Interviewer: The site on TusB, a protein from Enterobacterales, mixes charged side chains, hydrophobic patches and exposed backbone. How does a nanobody satisfy all three?

The target sequence is: MLYTVSRSPYQDDFNAMLGLISDTDDVLLIQNGVLLGINENRYLIELLRTGAGIYALEADIAARGLIEQISNRVQVIDYKGFVNLTVKHKQNFAW

The starting nanobody is: QVQLVESGGGLVQAGGSLRLSCAASGSGFRIFLMGWYRQAPGKQREVVATSGEGGRTDYADSVKGRFTISRDNDKNTVDLQMNNLKPEDTADYYCRADTQDYDSYPNIYWGQGTQVTVSS

Modelled complex:
Amino acid sequence: MLYTVSRSPYQDDFNAMLGLISDTDDVLLIQNGVLLGINENRYLIELLRTGAGIYALEADIAARGLIEQISNRVQVIDYKGFVNLTVKHKQNFAW
Amino acid sequence: QVQLVESGGGLVQAGGSLRLSCAASGSGFRIFLMGWYRQAPGKQREVVATSGEGGRTDYADSVKGRFTISRDNDKNTVDLQMNNLKPEDTADYYCRADTQDYDSYPNIYWGQGTQVTVSS
């Protein structure tokens, strides 16, 4: 499954999402959701523990001035990479 | 496809050192990120250390100052030097590679794992 995250969730909402993610899933950070992928964000460590692929859209990072803050544990992708993630998975879930 | 082969695991006394190595084979891919994860019995898999294409590294807090990740992009290898090992470091250690192919298709590859046991 592809989990698309467009905002920074509260802790309880985040814990519910974590319980669903497996190492065959991917997580895509877009819009304000890219803030989960910056260095020092406490939620990023928990996302990485799922074994899922963690991706963030380059355009949303750049628009927020976050290029130097994004963790090297997050794969930054362009729009073509975004489309490929959406077709890789049979199911997409917007969180 | 990318294949990952780990080596260097084993039994070591507390305070000792081990060096893990992972070699990636295959063609037609960029490897954006290589790293080491570990899983102790009855626990969730956790990230240990990662190395990006640009040489940026990151470490779990529990291993900072004791473990060093190094990556050789020419050989497509990633090594983990583990010093001052503790019994809590006992786990199966897995190599991981985050890739894209020439069409920007993303993939994640895992090695088979290598066991590290640290005795007291």
């Amino acid at each position: 499954m592809l989990y698309t995250v467009s905002r920074s969730p509260y802790q309880d909402d985040f814990n519910a999402m974590l319980g669903l993610i497996s190492d065959t899933d991917d997580v895509l950070l877009i819009q304000n959701g890219v803030l989960l992928g910056i260095n020092e964000n406490r939620y990023l460590i928990e996302l990485l523990r799922t074994g899922a692929g963690i991706y963030a859209l380059e355009a949303d990072i750049a628009a927020r001035g976050l290029i130097e803050q994004i963790s090297n544990r997050v794969q930054v992708i362009d729009y073509k990479g975004f489309v490929n993630l959406t077709v890789k998975h049979k199911q997409n879930f917007a969180w | 496809q990318v294949q990952l082969v780990e080596s260097g695991g084993g039994l070591v006394q507390a305070g000792g050192s081990l060096r893990l190595s992972c070699a990636a084979s295959g063609s037609g891919f960029r490897i954006f990120l290589m790293g080491w994860y570990r899983q102790a019995p009855g626990k969730q898999r956790e990230v240990v250390a990662t190395s990006g294409e640009g040489g940026r590294t990151d470490y779990a807090d529990s291993v900072k100052g004791r473990f060093t990740i190094s990556r050789d992009n020419d050989k497509n290898t990633v090594d983990l030097q583990m010093n001052n090992l503790k019994p809590e470091d006992t786990a199966d250690y897995y190599c991981r590679a985050d890739t894209q192919d020439y069409d920007s298709y993303p993939n994640i590859y895992w090695g088979q794992g290598t066991q590290v046991t640290v005795s007291s």

Designer: We can compare substitutions in the nanobody, numbering each chain sequentially and judging each variant against the template, the best design so far. All structures and outcomes here are computed, not measured.

Interviewer: In CDR3, Ser104 rests against target Lys80 and makes a backbone hydrogen bond to Asn84, while Pro106 lies on target Tyr55 and Leu85. Would you keep serine 104 to glutamate with proline 106 to arginine?

Designer: Drop it; predicted binding suffers badly. No reliable pose emerges. Both introduce long, charged side chains, and either could be responsible.

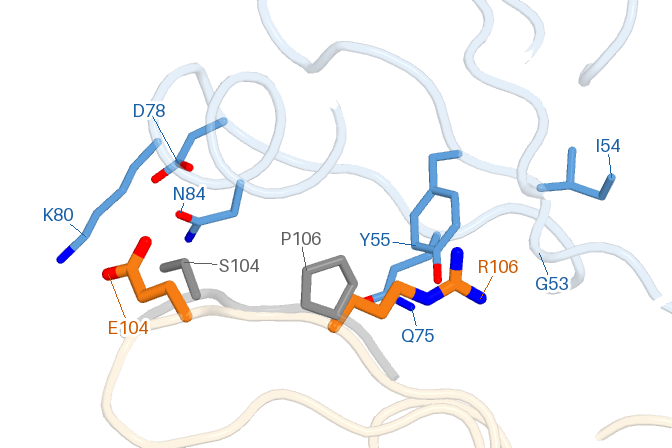
Serine 104 to glutamate and proline 106 to arginine, overlaid on the template pose near target Tyr55, Lys80 and Asn84, with old side chains gray, new ones orange and target residues blue. Only one of the repeated predictions is pictured each time, with dashes for its possible hydrogen bonds; some don't hold up in repeat predictions, and the text doesn't count them.

Interviewer: Asp103 also makes a backbone hydrogen bond to target Asn84. What is the net effect of aspartate 103 to histidine with proline 106 to aspartate?

Designer: A large predicted loss, with no convincing placement. A carboxylate probably suits the target's Tyr55 and Leu85 poorly, though histidine may contribute.

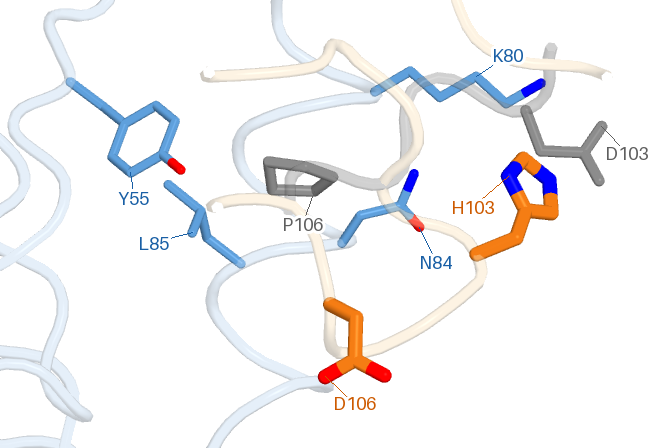
Aspartate 103 to histidine and proline 106 to aspartate, overlaid near target Tyr55, Lys80, Asn84 and Leu85.

Interviewer: Good or bad for binding: serine 104 to tyrosine alone, beside target Lys80 and Asn84?

Designer: Very bad, by prediction, and the pose becomes uncertain. I infer that an aromatic ring is too bulky against this helix.

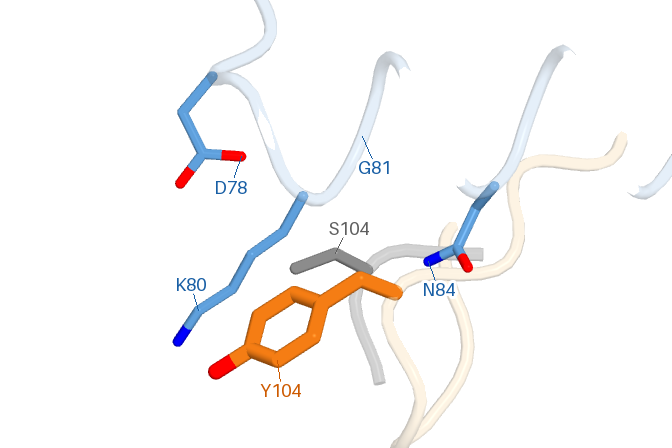
Serine 104 to tyrosine near target Lys80, Gly81 and Asn84.

Interviewer: Tyr105 lies against target Asn84 and Lys88. Keep or drop tyrosine 105 to asparagine with proline 106 to glutamine?

Designer: Drop it; expected binding falls sharply, without a dependable pose. Two packing rings become flexible amides, plausibly costing both contact surface and loop rigidity.

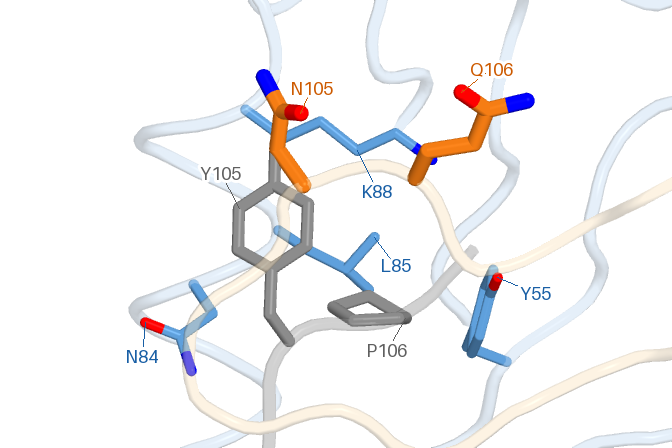
Tyrosine 105 to asparagine and proline 106 to glutamine, overlaid near target Tyr55, Asn84, Leu85 and Lys88.

Interviewer: Ile108, also in CDR3, sits on target Gly53. What is the net effect of isoleucine 108 to phenylalanine with serine 104 to leucine?

Designer: A heavy loss in modelled binding. The nanobody has no clear placement. Both side chains grow, so crowding at either position is possible.

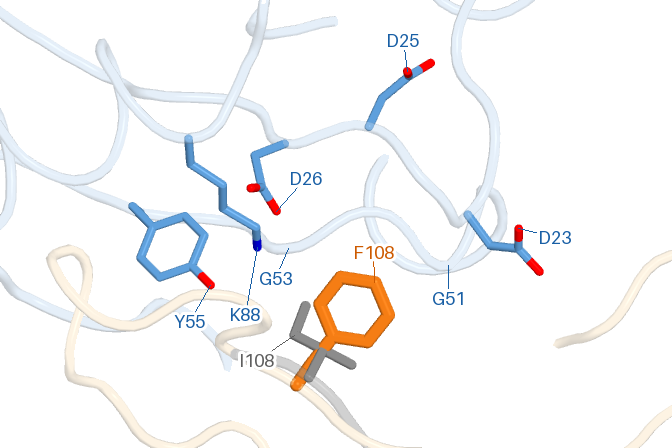
Isoleucine 108 to phenylalanine, overlaid near target Gly51, Gly53 and Tyr55.

Interviewer: Arg96 in CDR3 hydrogen bonds to the backbone of target Gly51 and Ala52; Tyr59 in CDR2 has no consistent contact. Good or bad: arginine 96 to tyrosine with tyrosine 59 to threonine?

Designer: Predicted to be very bad, with the pose unresolved. Tyrosine cannot match arginine's several donors for backbone carbonyls, a likely cause, although threonine could disturb CDR2.

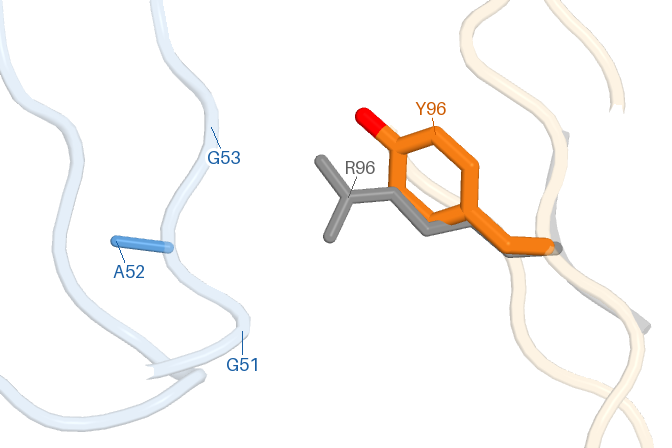
Arginine 96 to tyrosine, overlaid near target Gly51, Ala52 and Gly53.

Interviewer: Asp58 in CDR2 packs and forms a salt bridge with target Arg73. Would you keep aspartate 58 to alanine with tyrosine 105 to phenylalanine, beside target Asn84 and Lys88?

Designer: Drop it; computed binding suffers greatly, and no trustworthy pose remains. A charge and a hydroxyl disappear together, so I cannot separate their effects.

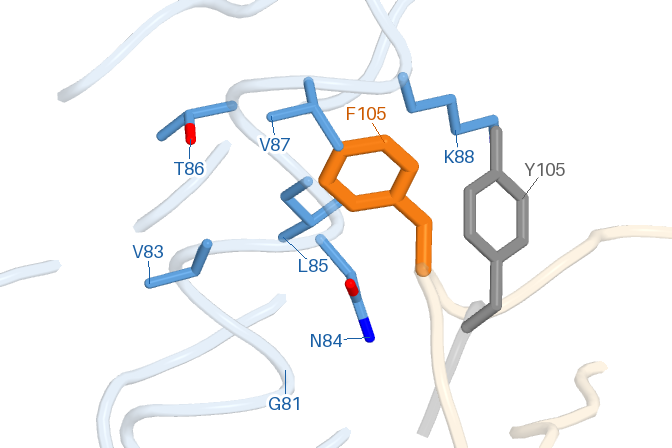
Tyrosine 105 to phenylalanine, overlaid near target Asn84, Leu85 and Lys88.

Interviewer: Leu33 in CDR1 also leans on target Arg73. What is the net effect of leucine 33 to phenylalanine with aspartate 103 to tyrosine, next to target Asn84?

Designer: A predicted loss, though less severe. The placement is again uncertain. Either new ring might be hard to accommodate.

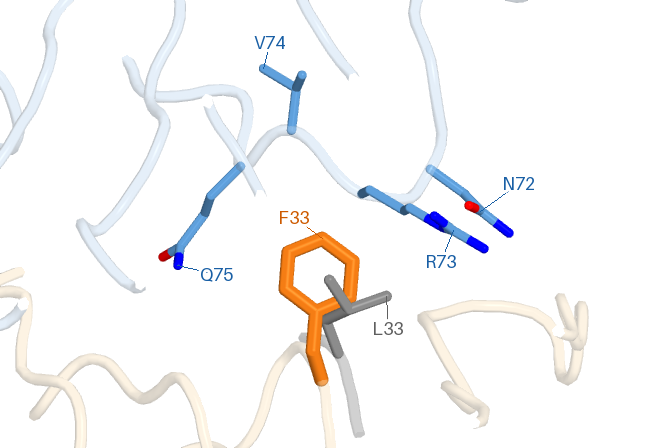
Leucine 33 to phenylalanine near target Asn72, Arg73 and Val74.

Interviewer: Good or bad: aspartate 58 to asparagine, at target Arg73, with proline 106 to serine, over target Tyr55 and Leu85?

Designer: Very bad in the prediction, which yields no firm pose. Every variant replacing Pro106 fares poorly, suggesting its ring matters, but each carries a second substitution.

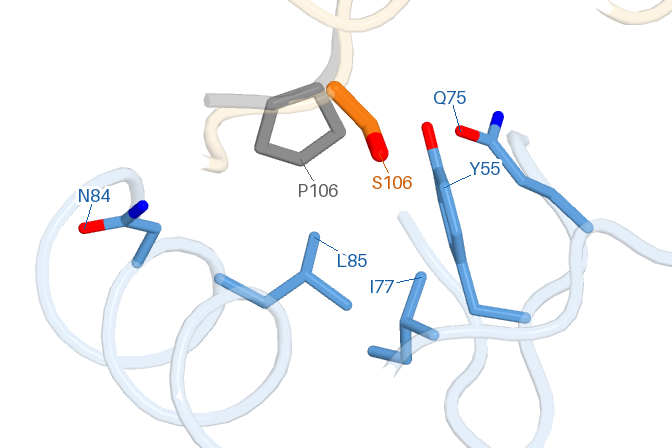
Proline 106 to serine, overlaid near target Tyr55, Ile77 and Leu85.

Interviewer: Gly52 in CDR2 only grazes target Asn72. Keep or drop glycine 52 to glutamate with aspartate 103 to alanine, by target Asn84?

Designer: Drop it; predicted binding is much weaker and the pose unreliable. The contacts don't explain why, since alanine could still make the backbone bond.

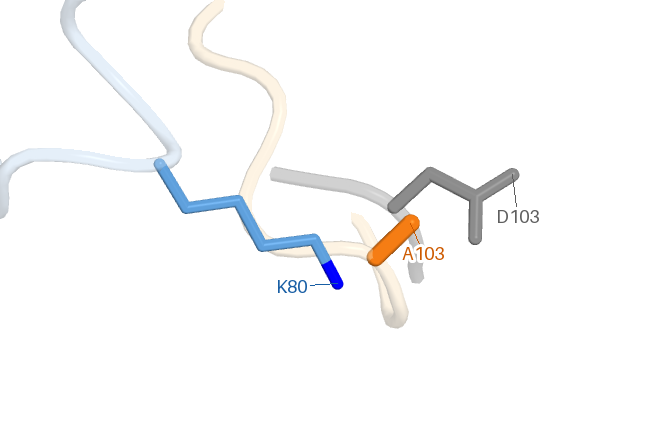
Aspartate 103 to alanine near target Lys80.

Interviewer: Gln100 in CDR3 packs against and hydrogen bonds to target Gln75. What is the net effect of glutamine 100 to isoleucine?

Designer: A net gain in predicted binding, so this becomes the template. Ile100 only brushes target Gln75 and Ile77, while binder Phe32 gains packing against target Arg73 and Val74. Binder Leu33 and Ile108 lose their packing, and Arg96 loses its bond to target Ala52. Perhaps the nanobody settles differently, but these contacts don't clearly explain the gain.

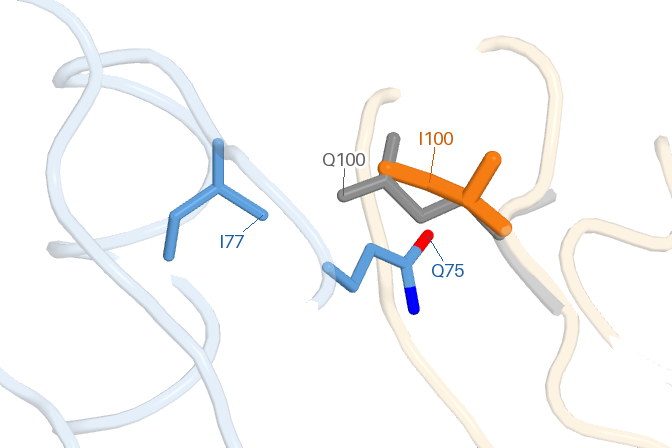
Glutamine 100 to isoleucine near target Gln75 and Ile77.

Interviewer: Tyr59 now grazes target Arg73, and Ser104 still meets target Lys80 and Asn84. Good or bad: tyrosine 59 to phenylalanine with serine 104 to glutamate?

Designer: Very bad, as modelled, with no settled pose. Glutamate might seem suited to lysine, yet both variants containing it fare poorly. Size may outweigh charge here.

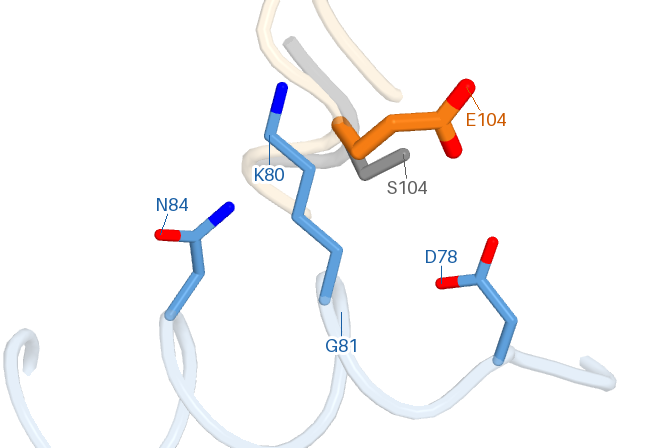
Serine 104 to glutamate near target Asp78, Lys80 and Asn84.

Interviewer: Along that same target helix, would you keep serine 104 to glycine with tyrosine 105 to tryptophan?

Designer: Drop it; expected binding falls steeply and the placement is unclear. Glycine cannot cause crowding, but it may loosen the loop, or tryptophan may fit badly against target Asn84 and Lys88.

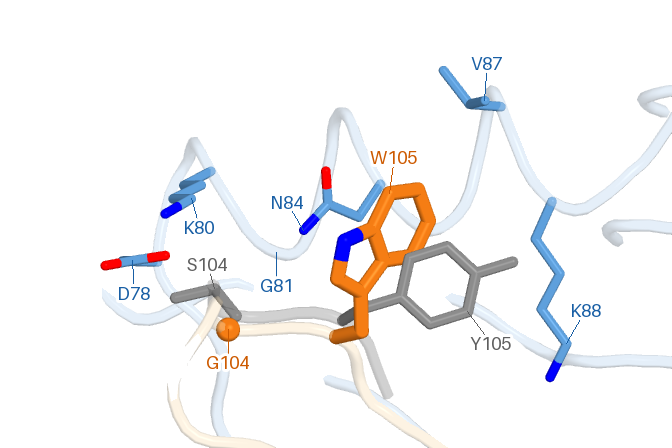
Serine 104 to glycine and tyrosine 105 to tryptophan near target Lys80, Asn84 and Lys88.

Interviewer: What is the net effect of aspartate 58 to valine with tyrosine 59 to serine, both beside target Arg73?

Designer: A large computed loss, without a credible pose. Valine cannot form the salt bridge, although neither position is ever changed alone.

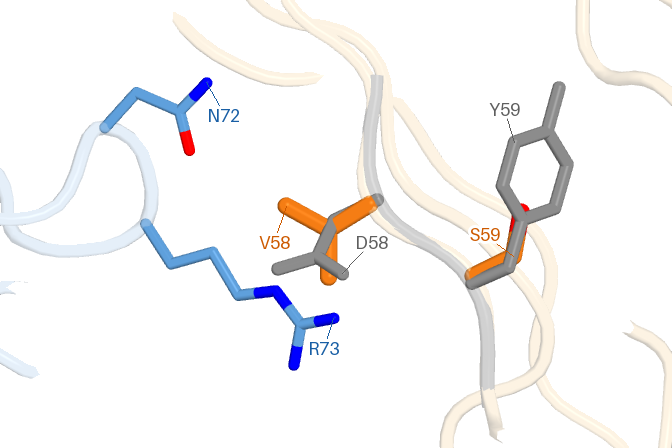
Aspartate 58 to valine and tyrosine 59 to serine, overlaid near target Asn72 and Arg73.

Interviewer: Phe32 in CDR1 lies along target Arg73, Val74 and Gln75, and Gly52 now lacks a lasting contact. Good or bad: phenylalanine 32 to tyrosine with glycine 52 to aspartate?

Designer: Good, by prediction, and both enter the template. Tyr32 hydrogen bonds to the backbone of target Asn72 and Val74 while still touching Val74 and Gln75, and Asp52 rests against target Asn72. Binder Arg45 gains a salt bridge to target Asp23, Leu33 and Arg96 recover their lost contacts, and Asp58 loses its salt bridge. The new hydroxyl plausibly satisfies exposed backbone, but neither substitution can take sole credit.

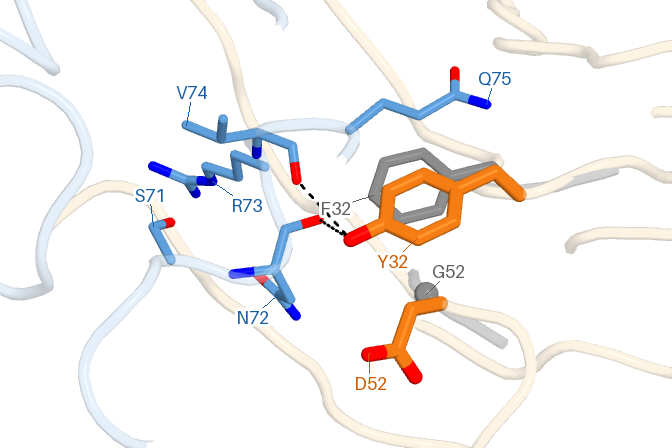
Phenylalanine 32 to tyrosine and glycine 52 to aspartate near target Asn72, Arg73, Val74 and Gln75.

Interviewer: Here Asp103 has a salt bridge to target Lys80 besides its bond to Asn84, and Ile108 again sits on target Gly53. Keep or drop aspartate 103 to asparagine with isoleucine 108 to valine?

Designer: Keep it; predicted binding improves, making this the template. Asn103 retains the backbone bond without the salt bridge, and Val108 lightly touches target Gly53, Tyr55 and Lys88. Asparagine preserves aspartate's shape, unlike histidine, tyrosine or alanine, and valine may ease the fit, though their contributions are inseparable.

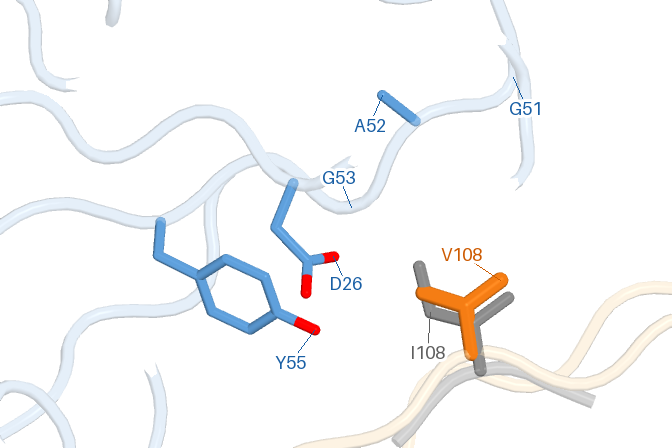
Isoleucine 108 to valine near target Gly51, Gly53 and Tyr55.

Interviewer: Which design is best overall?

Designer: That one, carrying Tyr32, Asp52, Ile100, Asn103 and Val108. It is predicted to bind far better than the start, with a confidently modelled interface.

Its sequence is: QVQLVESGGGLVQAGGSLRLSCAASGSGFRIYLMGWYRQAPGKQREVVATSDEGGRTDYADSVKGRFTISRDNDKNTVDLQMNNLKPEDTADYYCRADTIDYNSYPNVYWGQGTQVTVSS

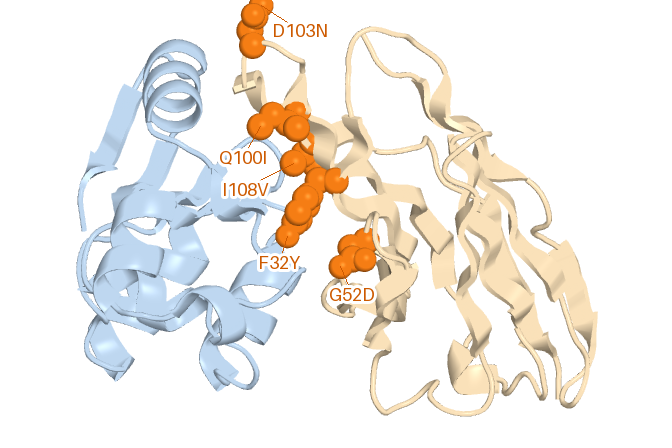
The final complex, with the target pale blue, the binder pale orange and side chains differing from the start as orange spheres.

Interviewer: What does this target want from a binder?

Designer: The predictions favor a CDR3 with small, polar Ser104 against target Lys80 and Asn84, aromatic Tyr105 along Asn84 and Lys88, and rigid Pro106 over Tyr55 and Leu85. They favor donors for exposed target backbone: Arg96 at Gly51 and Ala52, and Tyr32 at Asn72 and Val74. Short, polar Asp52 and Asp58 suit the target's Asn72 and Arg73, with binder Leu33 alongside. Isoleucine suits binder position 100, and asparagine at 103 works alongside valine at 108.

They disfavor bulk at 104 and, less certainly because the substitutions are paired, polar replacements at 106, larger rings at 33, 105 or 108, and replacing Asp58 or Arg96. Not every salt bridge needs preserving: two disappear as predicted binding improves.